The target, a halobacterial output domain-containing protein from Haladaptatus: MTSGDQFEPSTKTVNSLAIVEAVANREGVPALQLQPPLYEAVDPDALDTLLTTERSVSQSPITIQFEYAGYRIIVDSDDEFRIE

The starting binder, an antibody Fv: VH: EVQLLESGPGLVKPSQTLSLTCTVSGGSVSNSYYLWSWIRQHPGKGLEWIGYIYSDGRTEYNPSLKSRVAMSVDTSKNQFSLTLSSVTAADTAVYYCARFHHIKQYFDIWGQGTLVTVSS VL: DIQMTQSPSSLSASVGDRVTIACRASQSIGSNLNWYQQKPGKAPKLLIYAASKLHSGVPSRFSGSGSGTDFTLTISSVRPEDFATYFCQQSYSASWTFGQGTKVDIK

The site combines helical target residues, including Ser16, Leu17, Val20, Leu32, Tyr39, Pro44, Asp45 and Asp48, with the loop residues Asn15, Gln35 and Pro37. The heavy chain meets it mainly through CDR-H3 and through Tyr33 of CDR-H1, which hydrogen-bonds to target Ser16 and Asp48. The light chain covers the stretch from target Leu32 to Tyr39.

Antibody residues are labelled heavy or light and numbered sequentially along each chain. Each candidate adds one mutation to the incumbent, the best design so far. All structures and binding effects here come from computed models of the complex, and none is measured.

## Candidate 1: heavy I103V

Heavy Ile103, in CDR-H3, sits against target Leu17, Val20, Leu38 and Pro44. The predicted binding call for I103V is no change, so the incumbent stays.

Valine loses target Leu38 but keeps the rest and adds Ser16, while light Ser91 gains a hydrogen bond to target Tyr39. A slightly smaller branched side chain probably still covers most of this nonpolar patch.

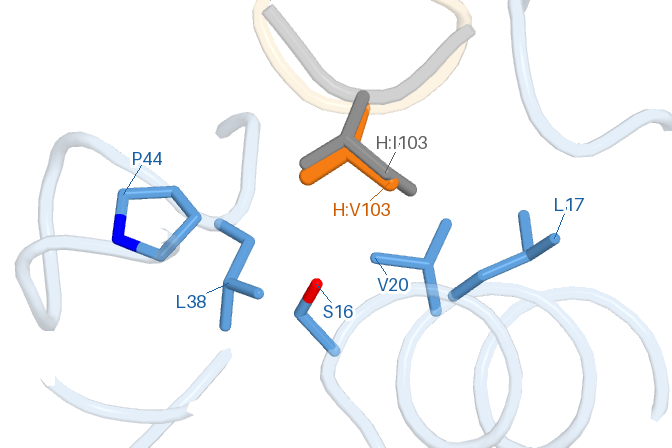
Heavy I103V, with the old side chain gray, the new one orange, and target Ser16, Leu17, Val20, Leu38 and Pro44 blue. Each close-up shows one of several predicted models, with close polar atoms joined by dashes; the discussion ignores those that don't recur across predictions.

## Candidate 2: light W96F

Light Trp96, in CDR-L3, rests against target Leu32. Predicted affinity following W96F is essentially unchanged, and tryptophan is kept.

The smaller ring makes no consistent contact with the target. Heavy-chain residues also touch that leucine, which may make this contact dispensable.

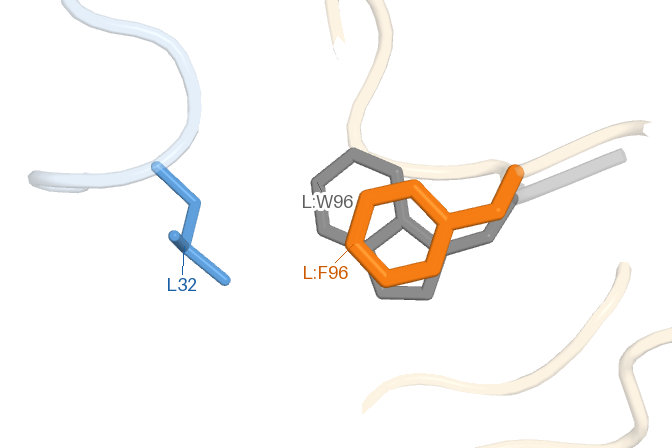
Light W96F with target Leu32.

## Candidate 3: light N32Q

Light Asn32, in CDR-L1, touches target Pro37 and hydrogen-bonds to Tyr39. The modelled interface after N32Q is plausibly more stable, and this candidate becomes the incumbent.

Glutamine keeps the proline contact but hydrogen-bonds to target Gln35 instead. Its extra methylene may let the amide reach a better-placed partner. The gain comes even though heavy Phe100 loses contact with target Leu32 in this model.

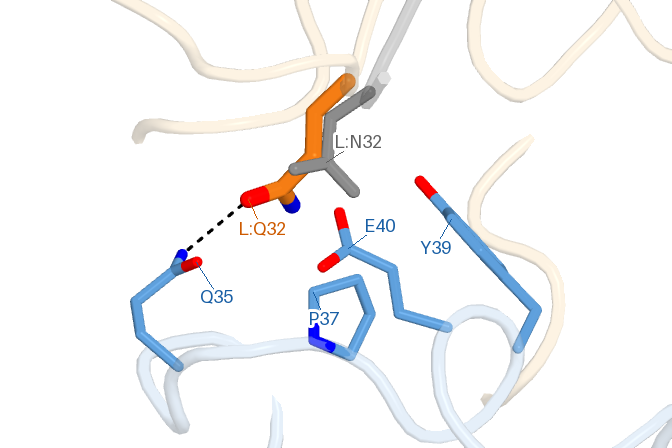
Light N32Q with target Gln35, Pro37, Tyr39 and Glu40.

## Candidate 4: heavy H102I

In the incumbent, heavy His102 of CDR-H3 lies against target Leu32. In this model, H102I appears to leave the binder better at binding the target, so it is carried forward alongside light N32Q.

Isoleucine only grazes target Leu17, Ala31 and Leu32, while neighbouring heavy Ile103 gains contact with target Ser16. Such light contacts do not explain the gain well. An aliphatic side chain may suit these nonpolar surroundings better than a polar imidazole, or may help the loop settle.

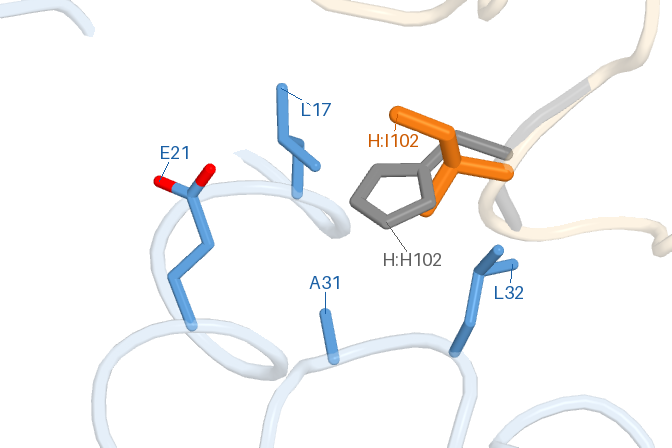
Heavy H102I with target Leu17, Glu21, Ala31 and Leu32.

## Candidate 5: light A94T

Light Ala94, in CDR-L3, just brushes target Gln33. Basically, A94T leaves predicted binding where it was, and the incumbent stands.

Threonine makes fuller contact with target Gln33 and reaches Leu32. This position may be too peripheral for the extra packing to matter.

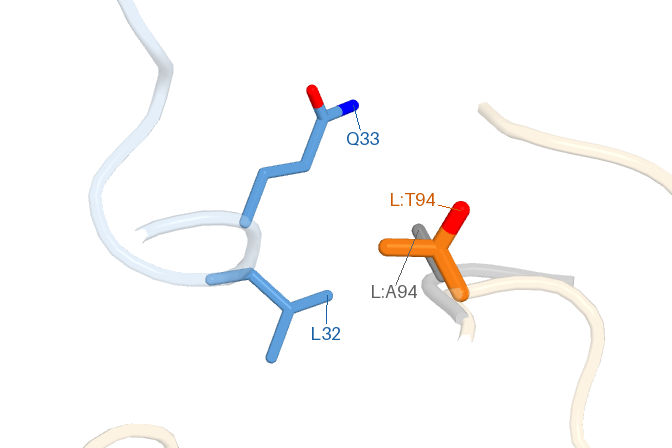
Light A94T with target Leu32 and Gln33.

## Candidate 6: heavy I103F

Heavy Ile103 now contacts target Ser16, Leu17, Val20, Leu38 and Pro44. The predicted binding call for I103F is a large loss, and isoleucine stays.

Phenylalanine touches the same residues, but heavy Tyr33 loses its contact with target Asn15 and its hydrogen bond to Ser16. A new bond from heavy Gln105 to the target Leu32 backbone does not compensate. The rigid ring is probably too bulky and shifts its neighbours: touching the same residues need not mean fitting them equally well.

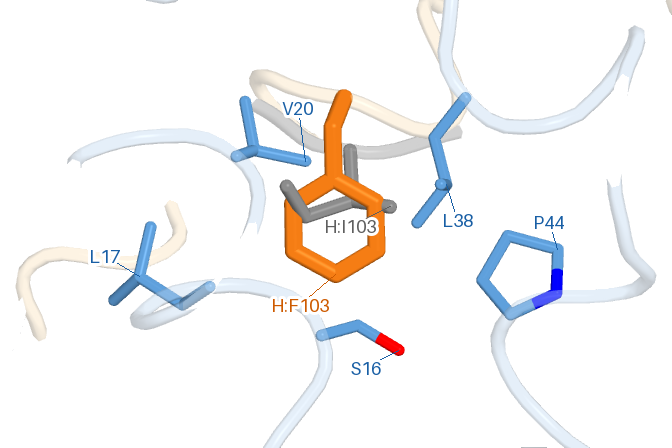
Heavy I103F with target Ser16, Leu17, Val20, Leu38 and Pro44.

## Candidate 7: heavy I103R

This mutation puts a positive charge in place of heavy Ile103, against the patch around target Leu17 and Val20. Computed affinity following I103R turns out far lower, and the mutation is dropped.

Arginine forms salt bridges with target Asp45 and Asp48 and hydrogen-bonds to Ser16 and the Pro44 backbone. However, it abandons Leu17, Val20 and Leu38, and heavy Tyr33 loses its bond to target Ser16. Polar contacts must compete with water, and here they apparently cannot replace hydrophobic packing.

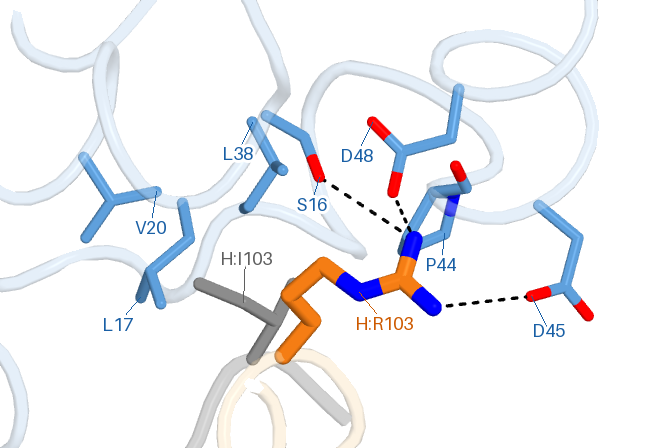
Heavy I103R with target Ser16, Leu17, Val20, Leu38, Pro44, Asp45 and Asp48.

## Candidate 8: light Y92N

Light Tyr92, in CDR-L3, leans on target Gln35. After Y92N, the modelled interface is plausibly as stable as before, so tyrosine remains.

Asparagine only skims that glutamine. Light Ser31 gains a hydrogen bond to target Glu40, while heavy Ile103 loses target Leu38. These shifts may cancel, or the ring may simply contribute little.

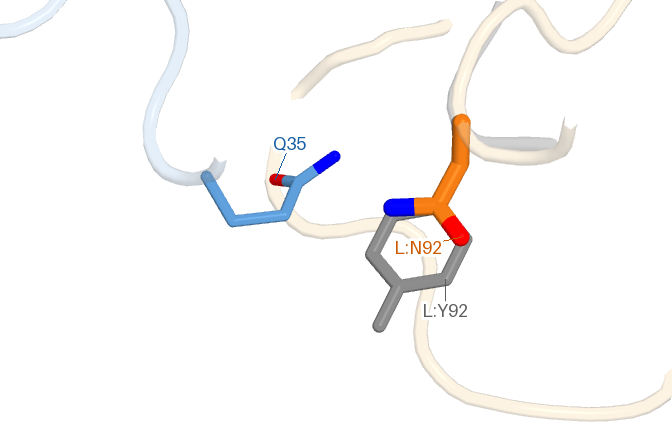
Light Y92N with target Gln35.

## Candidate 9: heavy K104P

Heavy Lys104, in CDR-H3, forms a salt bridge with target Asp45. In this model, K104P appears to leave the binder much worse at binding the target, and lysine is retained.

Proline touches target Tyr39, and the salt bridge is gone. Heavy Tyr33 moves its hydrogen bond from target Ser16 to Asn15, heavy Ile103 loses target Ser16, and heavy Gln105 picks up target Leu32. Proline both removes a charge and constrains the backbone, so either effect, or both, could explain the loss.

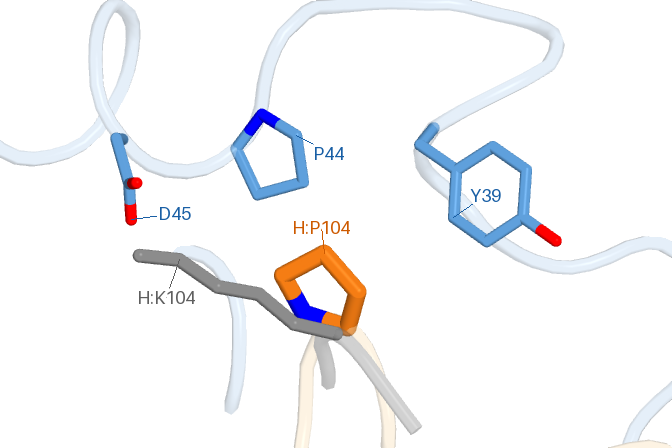
Heavy K104P with target Tyr39, Pro44 and Asp45.

## Candidate 10: heavy Y52H

Heavy Tyr52, in CDR-H2, flanks target Leu32. Basically, Y52H moves predicted binding neither up nor down, and the incumbent holds.

Histidine makes only a glancing contact with the leucine, suggesting that tyrosine's packing is not essential. Heavy Tyr33 also loses its bond to target Ser16, so losing that bond is unlikely by itself to explain the earlier large drops.

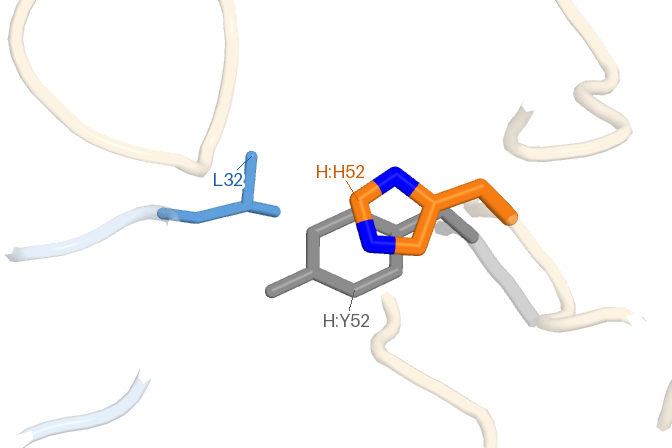
Heavy Y52H with target Leu32.

## Candidate 11: heavy I103E

Here a negative charge replaces heavy Ile103, which covers target Ser16, Leu17, Val20, Leu38 and Pro44. The predicted binding call for I103E is a heavy loss, and the candidate is set aside.

The model cannot place the binder reliably, so no new contacts can be read from it. A carboxylate would probably be costly to bury on this nonpolar patch, and nearby target Asp45 and Asp48 could repel it.

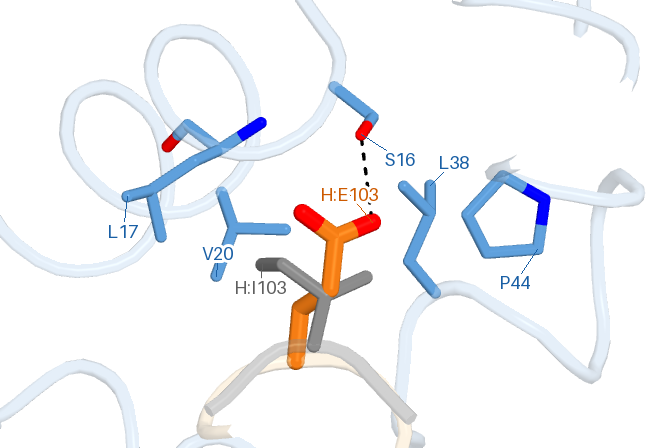
Heavy I103E with target Ser16, Leu17, Val20, Leu38 and Pro44.

## Candidate 12: heavy I102L

Heavy Ile102 lightly touches target Leu17, Ala31 and Leu32. Predicted affinity following I102L is about the same, and isoleucine stays.

Leucine brushes only target Leu17 and Ala31, and heavy Ile103 loses target Leu38. Since the isomers perform alike, the earlier gain over histidine probably reflects aliphatic character more than exact shape.

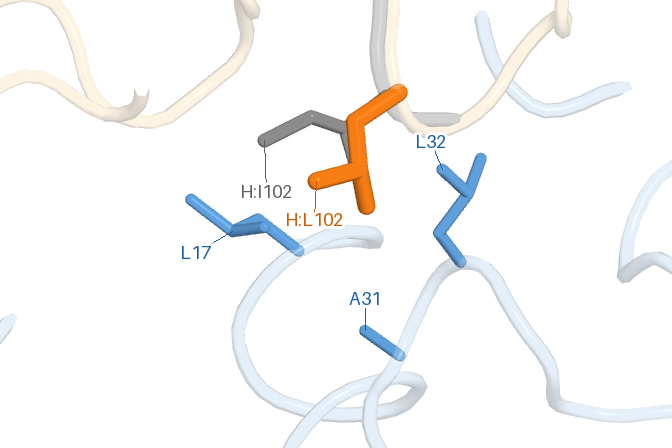
Heavy I102L with target Leu17, Ala31 and Leu32.

## Candidate 13: heavy Y52L

This mutation removes the ring of heavy Tyr52, which lies against target Leu32. The computed interface after Y52L is plausibly just as stable, leaving the incumbent in place.

Leucine preserves the contact. With tyrosine, histidine and leucine all comparable, this position seems to need neither a hydroxyl nor an aromatic ring.

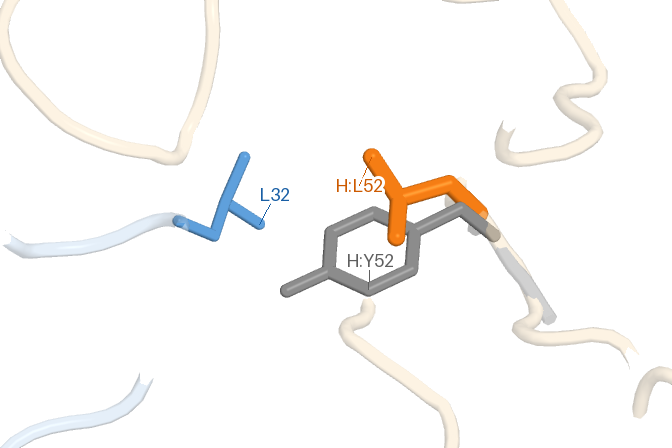
Heavy Y52L with target Leu32.

## Candidate 14: heavy I103Y

Tyrosine replaces heavy Ile103 on the patch running from target Ser16, Leu17 and Val20 to Leu38 and Pro44. In this model, I103Y appears to leave the binder far worse at binding, and it is not kept.

The new residue hydrogen-bonds to target Asp48 but loses Val20 and Leu38. Heavy Tyr33 gives up its bonds to target Ser16 and Asp48, and trades packing against Asn15 for a hydrogen bond to it. As with phenylalanine, a large ring probably fits poorly and displaces its neighbour.

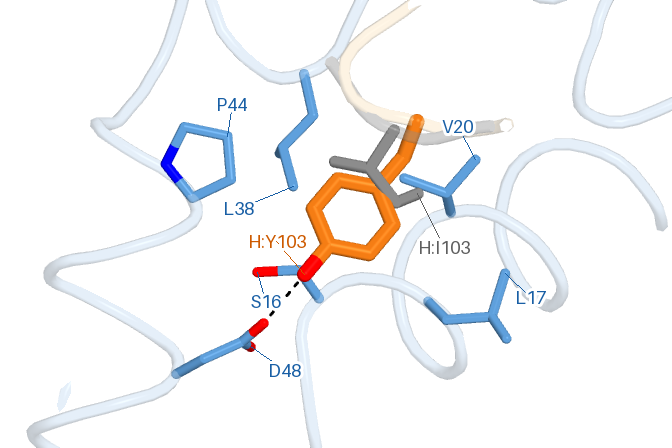
Heavy I103Y with target Ser16, Leu17, Val20, Leu38, Pro44 and Asp48.

## Candidate 15: heavy F100W

Heavy Phe100, in CDR-H3, touches target Leu32 in the incumbent's model. Basically, F100W leaves predicted binding level, so phenylalanine is kept.

Tryptophan meets the same leucine and finds no new partner. There seems to be room for the larger ring, but little for it to gain.

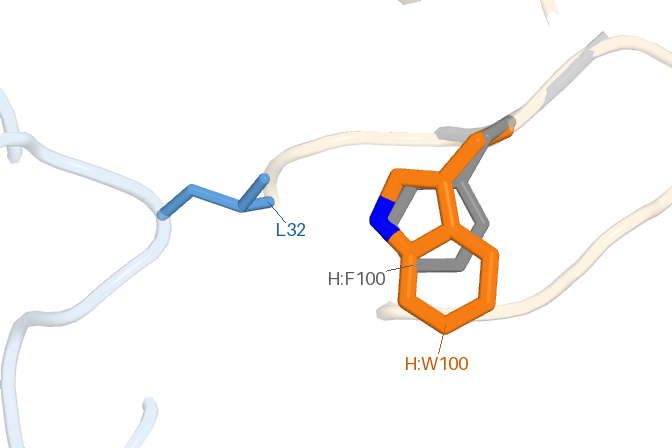
Heavy F100W with target Leu32.

## What the target wants

The best design is candidate 4, carrying light N32Q and heavy H102I. Its interface is modelled with confidence, and its predicted binding is far better than the starting binder's.

Its sequence: VH: EVQLLESGPGLVKPSQTLSLTCTVSGGSVSNSYYLWSWIRQHPGKGLEWIGYIYSDGRTEYNPSLKSRVAMSVDTSKNQFSLTLSSVTAADTAVYYCARFHIIKQYFDIWGQGTLVTVSS VL: DIQMTQSPSSLSASVGDRVTIACRASQSIGSQLNWYQQKPGKAPKLLIYAASKLHSGVPSRFSGSGSGTDFTLTISSVRPEDFATYFCQQSYSASWTFGQGTKVDIK

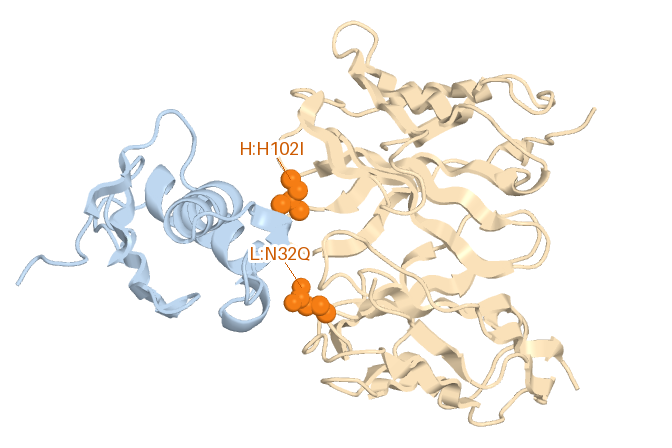
The final complex, with the target pale blue, the binder pale orange and the side chains that differ from the start as orange spheres.

The predictions favor a compact, branched hydrophobic residue at heavy 103, either isoleucine or valine, against the patch around target Leu17, Val20 and Pro44. Beside it, they favor isoleucine or leucine at heavy 102, and keeping heavy Lys104 paired with target Asp45. At light 32, they prefer glutamine, which reaches target Gln35 while touching Pro37. Heavy Tyr33 bonds to target Ser16 and Asp48 in the final model, though it is never mutated and its importance is untested.

Target Leu32 is surrounded by heavy Leu35, Tyr52 and Phe100 and light Trp96. The last three tolerate the single replacements tried, as do light 92 and 94, but none offers a predicted gain.

What the predictions disfavor is an aromatic ring or a charge of either sign at heavy 103, and proline at heavy 104. Above all, they favor preserving the close hydrophobic fit of CDR-H3, even over new salt bridges or hydrogen bonds.